# Designing a minibinder against a mycobacterial long-chain-fatty-acid–CoA ligase

The target is long-chain-fatty-acid–CoA ligase from Mycobacterium, possibly just one domain of it.

Target sequence: MNIYPQEAENLLVAHPKVLDAAVFGVPDDEMGQRVMAAVQTVDSADANDQFAGELLAWLRDRLSHFKCPRSIAFEPQLPRTDTGKLYKSGLVEKYSV

Starting binder sequence: SLAEEFRRFAEAVAEEFRRGPQTPEAFENAKAAILRYLKLLLHDAGITDKALQRRLVRFYKEAAGGSYEDLEEFIRRAVEELRRLE

In silico complex, binder last:
Amino acid sequence: MNIYPQEAENLLVAHPKVLDAAVFGVPDDEMGQRVMAAVQTVDSADANDQFAGELLAWLRDRLSHFKCPRSIAFEPQLPRTDTGKLYKSGLVEKYSV
Amino acid sequence: SLAEEFRRFAEAVAEEFRRGPQTPEAFENAKAAILRYLKLLLHDAGITDKALQRRLVRFYKEAAGGSYEDLEEFIRRAVEELRRLE
């Protein structure tokens, strides 16, 4: 029910290989909602499953398990308005099954 | 310049924090927004100096007191580094 996206987002942005991050909920049939992150990497070569696993482990060392996203997806750029606000509804739509 | 562009954005974020409730959450959000913009500016300019990036992250981490003055100190130190690139 409760999602604490800013804590995880702030930690991800402090990672040397991360340029930008968004943490958000998508619908889940059994749990009501599941939490995931969309990450823009500094180097596009790091946008791979191995680094996703490394980021999840990195977050788990720094944040309570229940506050961590279950999965990480990579985006070449996050959807922000001209004023820098994140357009999370576009991400939620993209990643909803 | 990069320094002036960064300063304008970062000061606007710090001012929004100053005018608001100044909670620990608001402080961490402001600090992260400033760092995110700094990282974006360096990336878009093609600047890959890792020692510089480590110093900027150190300044970010050292700004831990939760006050407007801590944000200003982070901004000031980061601006100083950016001006050395020019």

All structures and binding effects described here come from computation, and none has been measured.

## 1. Y37H

Y37, in helix 2 of the binder, has no steady contact with the target. Replacing it with histidine is predicted to be helpful. H37 makes no lasting contact either, so the interface does not explain the gain. This design becomes the parent, the best so far and the basis for further substitutions.

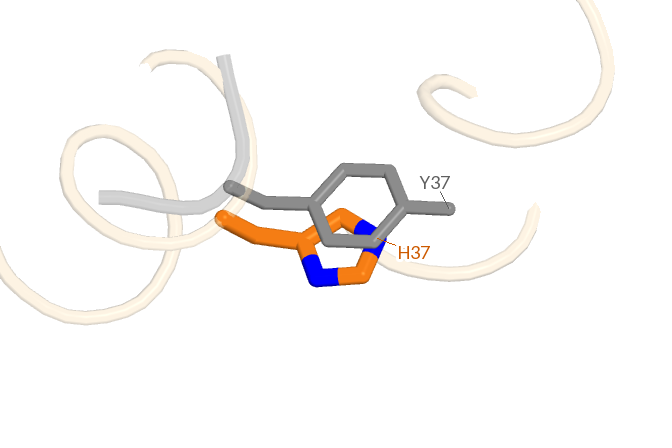
Y37H, with the old side chain in gray and the new one in orange; target residues, blue in these close-ups, are too distant to appear here. These views use one predicted model apiece and draw its polar contacts as dashes; only those that persist from model to model count as bonds in the text.

## 2. L41V

The binder's L41 also lies in helix 2 without steadily touching the target. With valine there, the design is expected to be a weaker binder, and the parent stays. V41 gains no contact. Valine is shorter and less favorable in helices than leucine, so the cost may arise within the binder.

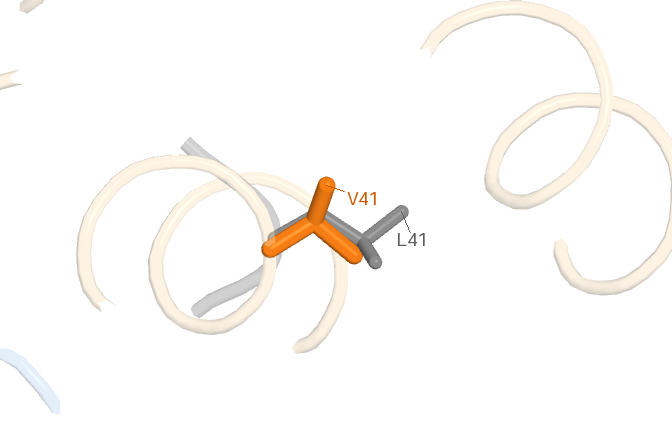
L41V, with no target residue near enough to draw.

## 3. F9H + A32Q + H43N + Y60R

In the parent, F9 of helix 1 grazes target T83. A32 and H43 of helix 2 rest on target N10 and L19, respectively, and Y60 of helix 3 lies against target A14.

The combination is predicted to be very harmful and is dropped. No reliable binding arrangement emerges, so the new contacts are unknown. More polar side chains may suit the nonpolar L19 and A14 poorly, but no single substitution can be blamed.

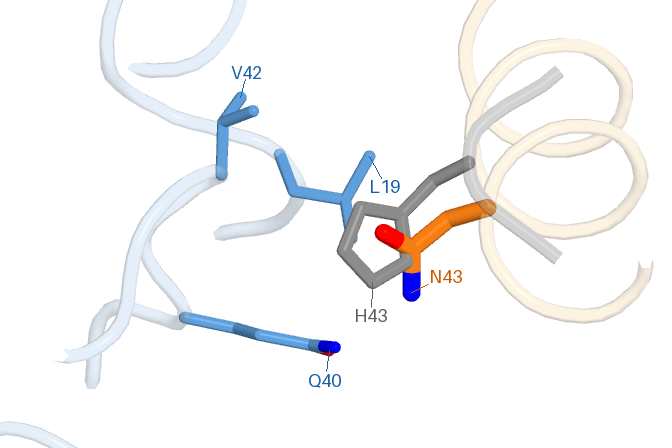
H43N beside target L19, Q40 and V42.

## 4. F9Y + L35M + R36N + L40Y

Binder F9 brushes target T83, while L35 and L40 pack against target V13 and L19, respectively. Binder R36 lies along target V13, D20 and R80, close to the last one's like charge.

This design is expected to be a much weaker binder, and the model cannot place it with confidence. Asparagine removes the charge repulsion but also arginine's reach, and reshaping both leucines could spoil their fit. The parent is kept.

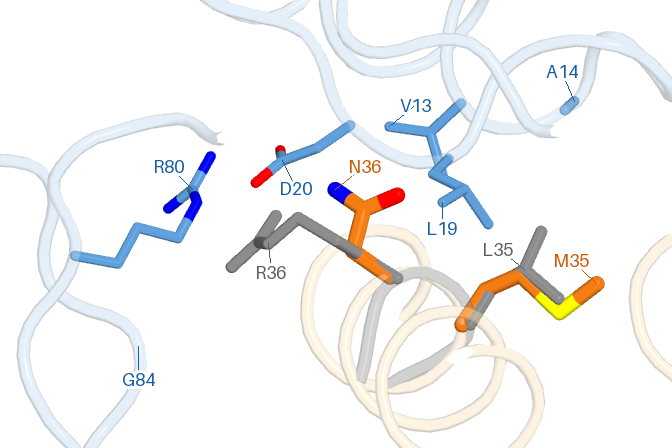
R36N + L35M, overlaid on the parent's pose, with target V13, D20 and R80 among the residues drawn.

## 5. E28Q + L35V + L40A

All three positions are in binder helix 2: E28 only skims target N10, L35 meets target V13, and L40 meets target L19. Together the substitutions are predicted to be strongly harmful, and they are discarded. The binding position becomes uncertain. Shortening both leucines plausibly leaves gaps over the target's hydrophobic side chains, though their effects cannot be separated from that of E28Q.

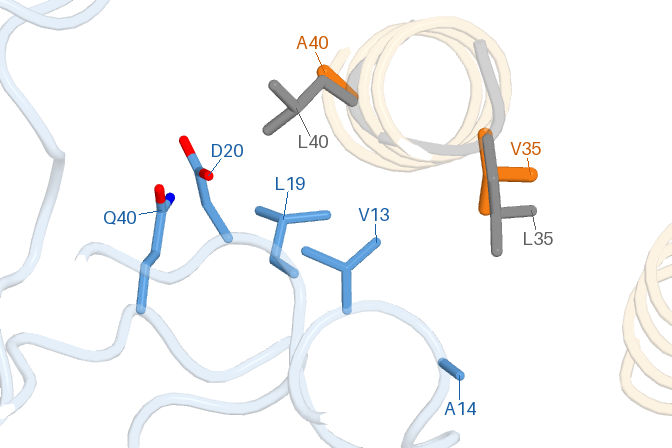
L40A + L35V near target V13, A14, L19, D20 and Q40.

## 6. F9L + E28Q + L35A + Y60M

The binder's F9 and E28 make glancing contact with target T83 and N10, respectively. Its L35 covers target V13, and its Y60 covers target A14.

A far weaker binder is expected, so the parent remains. No dependable complex is modelled. Losing most of the leucine and both aromatic rings could weaken packing at the interface or inside the binder.

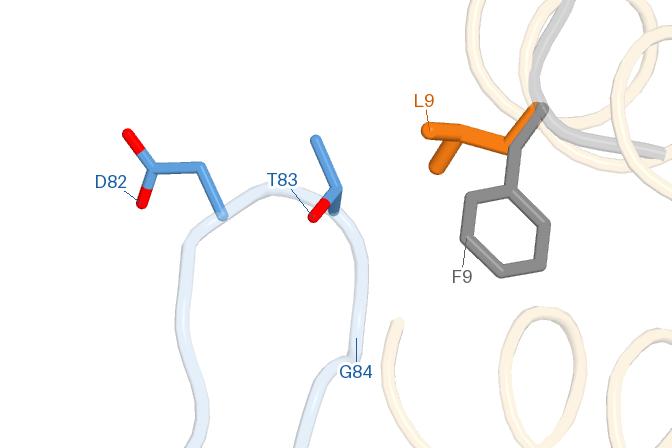
F9L, superimposed on the parent's pose, beside target D82, T83 and G84.

## 7. E28D + R36I + L40N + Q53R

Binder E28 lightly touches target N10, and Q53 in helix 3 lightly touches target P16. Binder R36 reaches target V13, D20 and R80, and L40 sits on target L19.

The set is predicted to be severely harmful and is not kept. The model finds no convincing placement. Asparagine is a poor partner for a leucine, and isoleucine cannot complement the charge of target D20, so either might contribute.

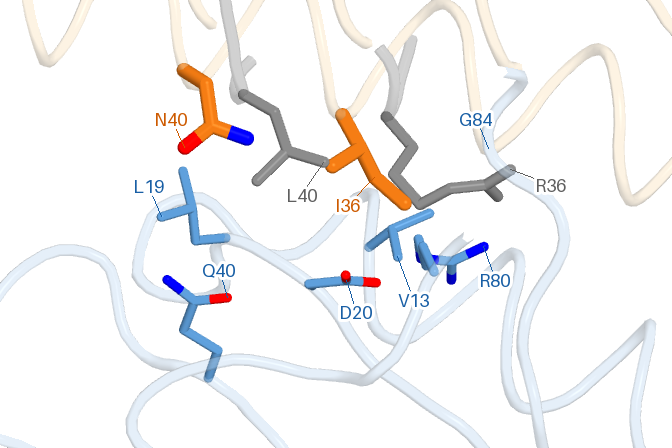
R36I + L40N, with nearby target residues including V13, L19, D20 and R80.

## 8. A78G

A78 belongs to binder helix 4 and has no stable target contact. Glycine here is predicted to be harmless, and it too stays clear of the target. Although glycine tends to destabilize helices, no cost is apparent. With no gain, the parent keeps A78.

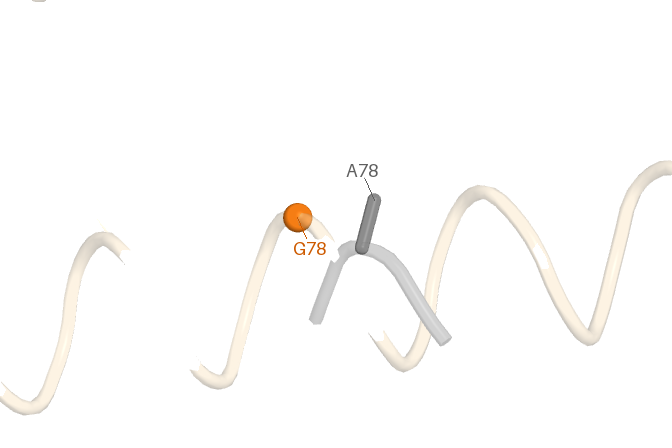
A78G, with no target residue in drawing range.

## 9. E28N + N29A + L40Y + H43Y

Binder E28 grazes target N10, while N29 hydrogen-bonds to N10 and packs against target Q6. Farther along helix 2, L40 and H43 both contact target L19.

The result is expected to be a much weaker binder and is set aside. Its orientation on the target is unresolved. Alanine cannot make the side-chain hydrogen bond, and two tyrosines might crowd L19, but these possibilities are not tested separately.

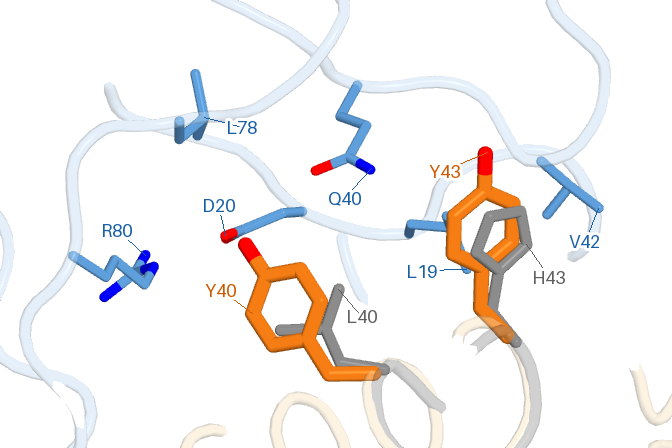
L40Y + H43Y, laid over the parent's pose, near target L19, D20, Q40 and V42.

## 10. L42A + Q53M + R54Y

Binder L42 in helix 2 and R54 in helix 3 have no steady target contacts, and Q53 just brushes target P16. This design is expected to be a stronger binder and becomes the parent.

M53 now packs against target V42 and Y54 against target P16, while A42 remains out of contact. The binder's unchanged V57 also settles onto target A14 and P16. Methionine's flexible nonpolar chain suits valine, and aromatic rings often pack well on proline. A wider hydrophobic patch on helix 3 is the likely explanation, although the credit belongs to the three substitutions as a group.

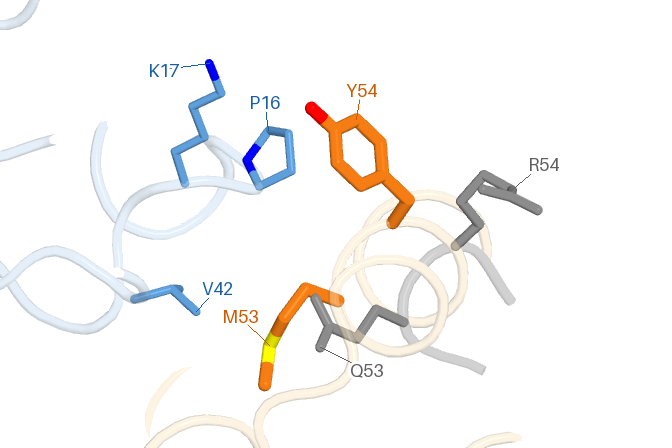
Q53M + R54Y beside target P16, K17 and V42.

## 11. K31A + A32V + F59L + R84K

Binder A32 rests on target N10. K31, F59 and R84, in binder helices 2, 3 and 4, have no persistent target contacts.

The combination is predicted to be helpful, and all four substitutions pass into the new parent. V32 keeps the N10 contact and also reaches target V13, while the other three remain off the interface. Valine's extra methyl groups may fill space beside V13, but indirect help from the others cannot be excluded.

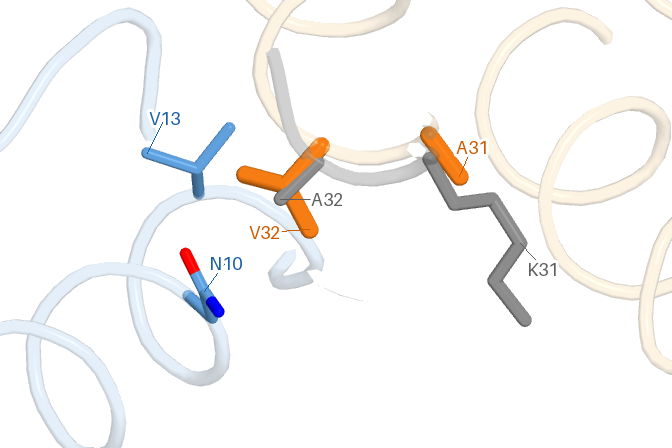
A32V + K31A with target N10 and V13.

## 12. N29S + L35I + K39Y

Binder N29 contacts target Q6 and hydrogen-bonds to N10, and L35 packs on target V13. Binder K39 lies against target L19 and hydrogen-bonds to the backbone of target V13, H15 and V18.

These substitutions are predicted to be very harmful, leaving the parent in place. No trustworthy pose is found. Lysine's charged tip can donate hydrogen bonds to several backbone carbonyls at once, which tyrosine cannot match. That loss is a plausible cause, alongside the changed shapes at 29 and 35.

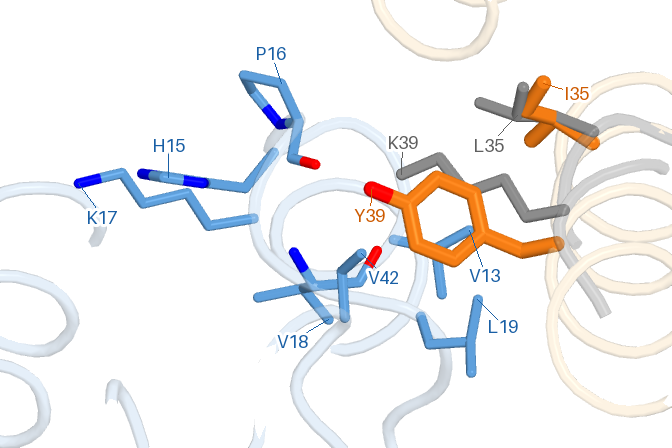
K39Y + L35I, overlaid on the parent's pose, with target V13, H15, V18 and L19 among those shown.

## 13. R77K

R77, in binder helix 4, does not steadily touch the target. The swap is predicted to be harmless but brings no benefit, and it is not carried forward. K77 preserves the positive charge and is likewise away from the interface.

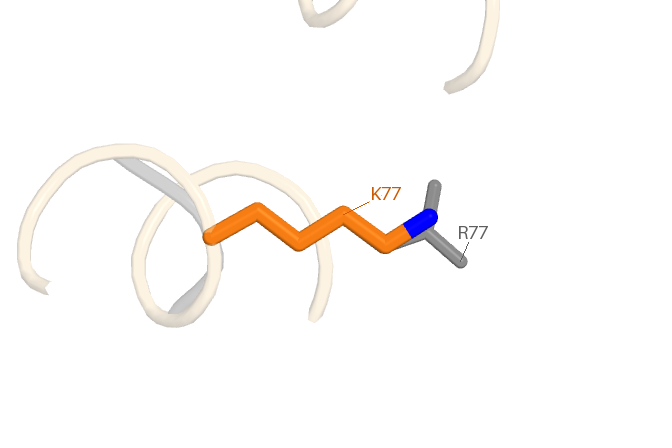
R77K, with no target residue close enough to show.

## 14. A12R + L41V + K50P

Binder A12, L41 and K50, in helices 1, 2 and 3, all lack steady target contacts. The design is expected to be about as strong a binder as the parent, which is retained.

The new residues stay off the target. Elsewhere, binder H43 gains packing and a backbone hydrogen bond with target V42, while K39 loses its packing on target L19, changes that may offset each other. L41V was predicted to be harmful alone in design 2, so its cost may depend on context or be masked here.

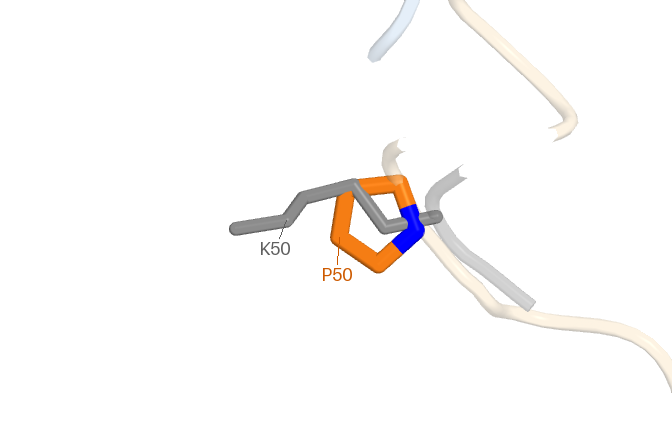
K50P, with no target residue near enough to appear.

## 15. E28T + K39H + L40A

In this parent, binder E28 packs against target N10, and L40 against target L19 and D20. Binder K39 bonds to the backbone of target V13, H15 and V18 and touches L19.

A much weaker binder is expected, and the design is dropped. The model yields no confident complex. Histidine lacks lysine's reach and alanine lacks leucine's bulk, so neighboring polar and hydrophobic contacts may be lost together.

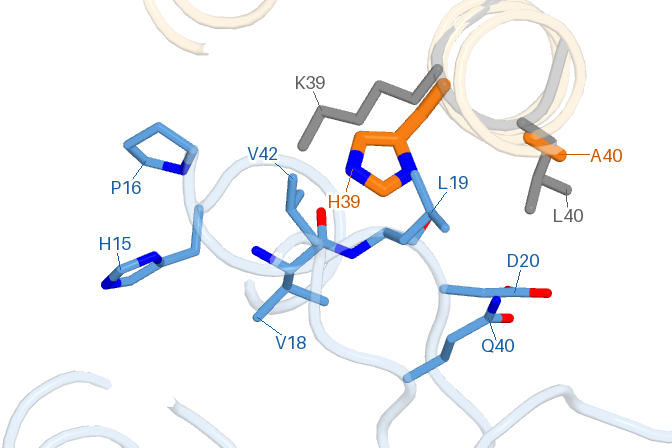
K39H + L40A, placed on the parent's pose, near target H15, V18, L19 and D20.

## 16. N29R + V32G + H43Y + M53F

Binder N29 touches target Q6 and hydrogen-bonds to N10, and V32 packs on target N10 and V13. Binder H43 and M53 contact target L19 and V42, respectively. The set is predicted to be harmful, so the parent stands.

R29 keeps Q6 but loses the hydrogen bond, and G32 only grazes N10. Y43 and F53 retain their partners. Binder E28 gains a backbone hydrogen bond with target N10, and R36 forms a salt bridge with target E9. However, R36 no longer packs on target D20, nor K39 on target L19. The lost packing, including that at position 32, may outweigh the new polar contacts.

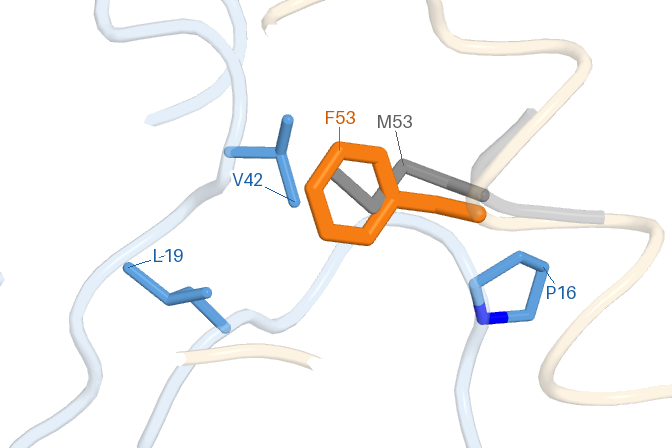
M53F beside target P16, L19 and V42.

## 17. M53L

Binder M53 packs against target V42. With leucine in its place, the design is expected to be a weaker binder and is not adopted.

L53 still reaches V42, but binder L35, L40 and V57 lose their contacts with target V13, L19 and A14, respectively. The shorter, branched side chain may seat the binder differently. This isolated substitution suggests that shape matters here as well as hydrophobicity.

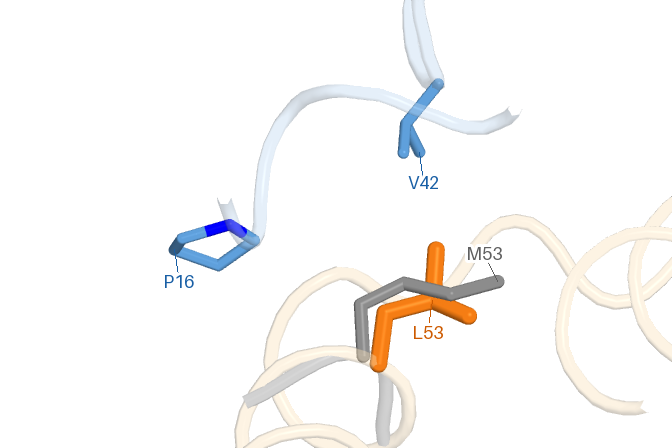
M53L with target P16 and V42.

## 18. R7E

R7, in binder helix 1, makes no steady target contact. Reversing its charge is predicted to be harmless, probably because E7 is also away from the target. The parent is unchanged.

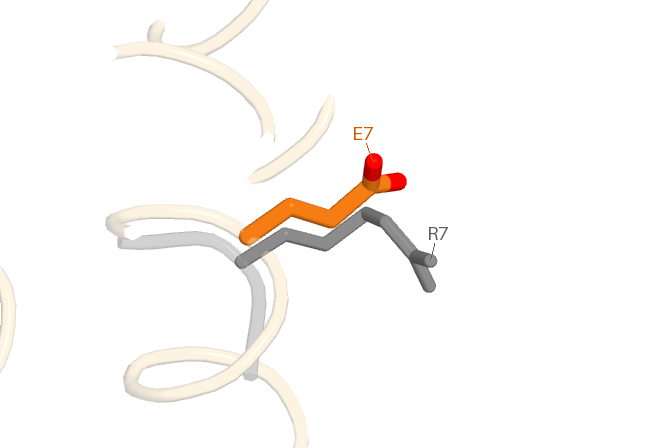
R7E, with no target residue close enough to draw.

## What this target wants from a binder

The best overall is design 11, which carries K31A + A32V + Y37H + L42A + Q53M + R54Y + F59L + R84K. It is expected to be a far stronger binder than the start, and its interface is modelled with confidence.

Final binder sequence: SLAEEFRRFAEAVAEEFRRGPQTPEAFENAAVAILRHLKLLAHDAGITDKALMYRLVRLYKEAAGGSYEDLEEFIRRAVEELRKLE

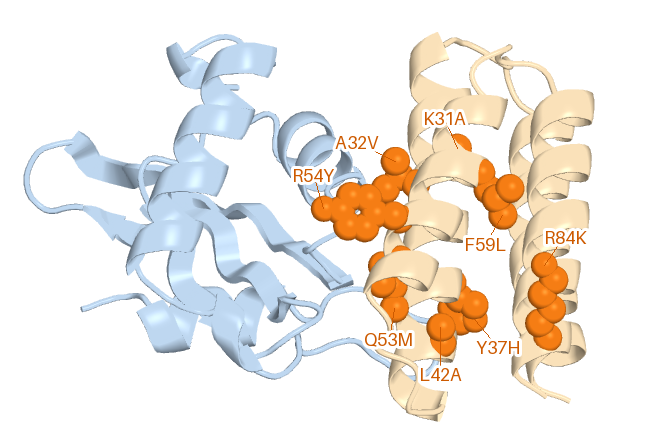
The whole final complex, with the target in pale blue, the binder in pale orange and side chains that differ from the start as orange spheres.

The predictions favor an interface carried by binder helices 2 and 3. On helix 2, they favor a compact hydrophobe at 32 and leucines at 35 and 40, covering target V13 and L19, with H43 also resting on L19. Polar side chains complete this face. E28 packs on target N10, N29 hydrogen-bonds to it, and K39 bonds to the backbone of target V13, H15 and V18. R36 forms a salt bridge with target D20 despite the nearby positive charge of target R80.

On helix 3, they favor nonpolar contact with target A14, P16 and V42: a flexible methionine at 53, an aromatic ring at 54, valine at 57 and tyrosine at 60.

The predictions argue against leucine at 53 and against combinations that replace binder L35, R36, K39, L40 or Y60. Every such combination is expected to be a much weaker binder, although none isolates one position. Substitutions away from the interface are often predicted to be harmless, but the computed effects of Y37H and L41V show that a residue can matter without touching the target.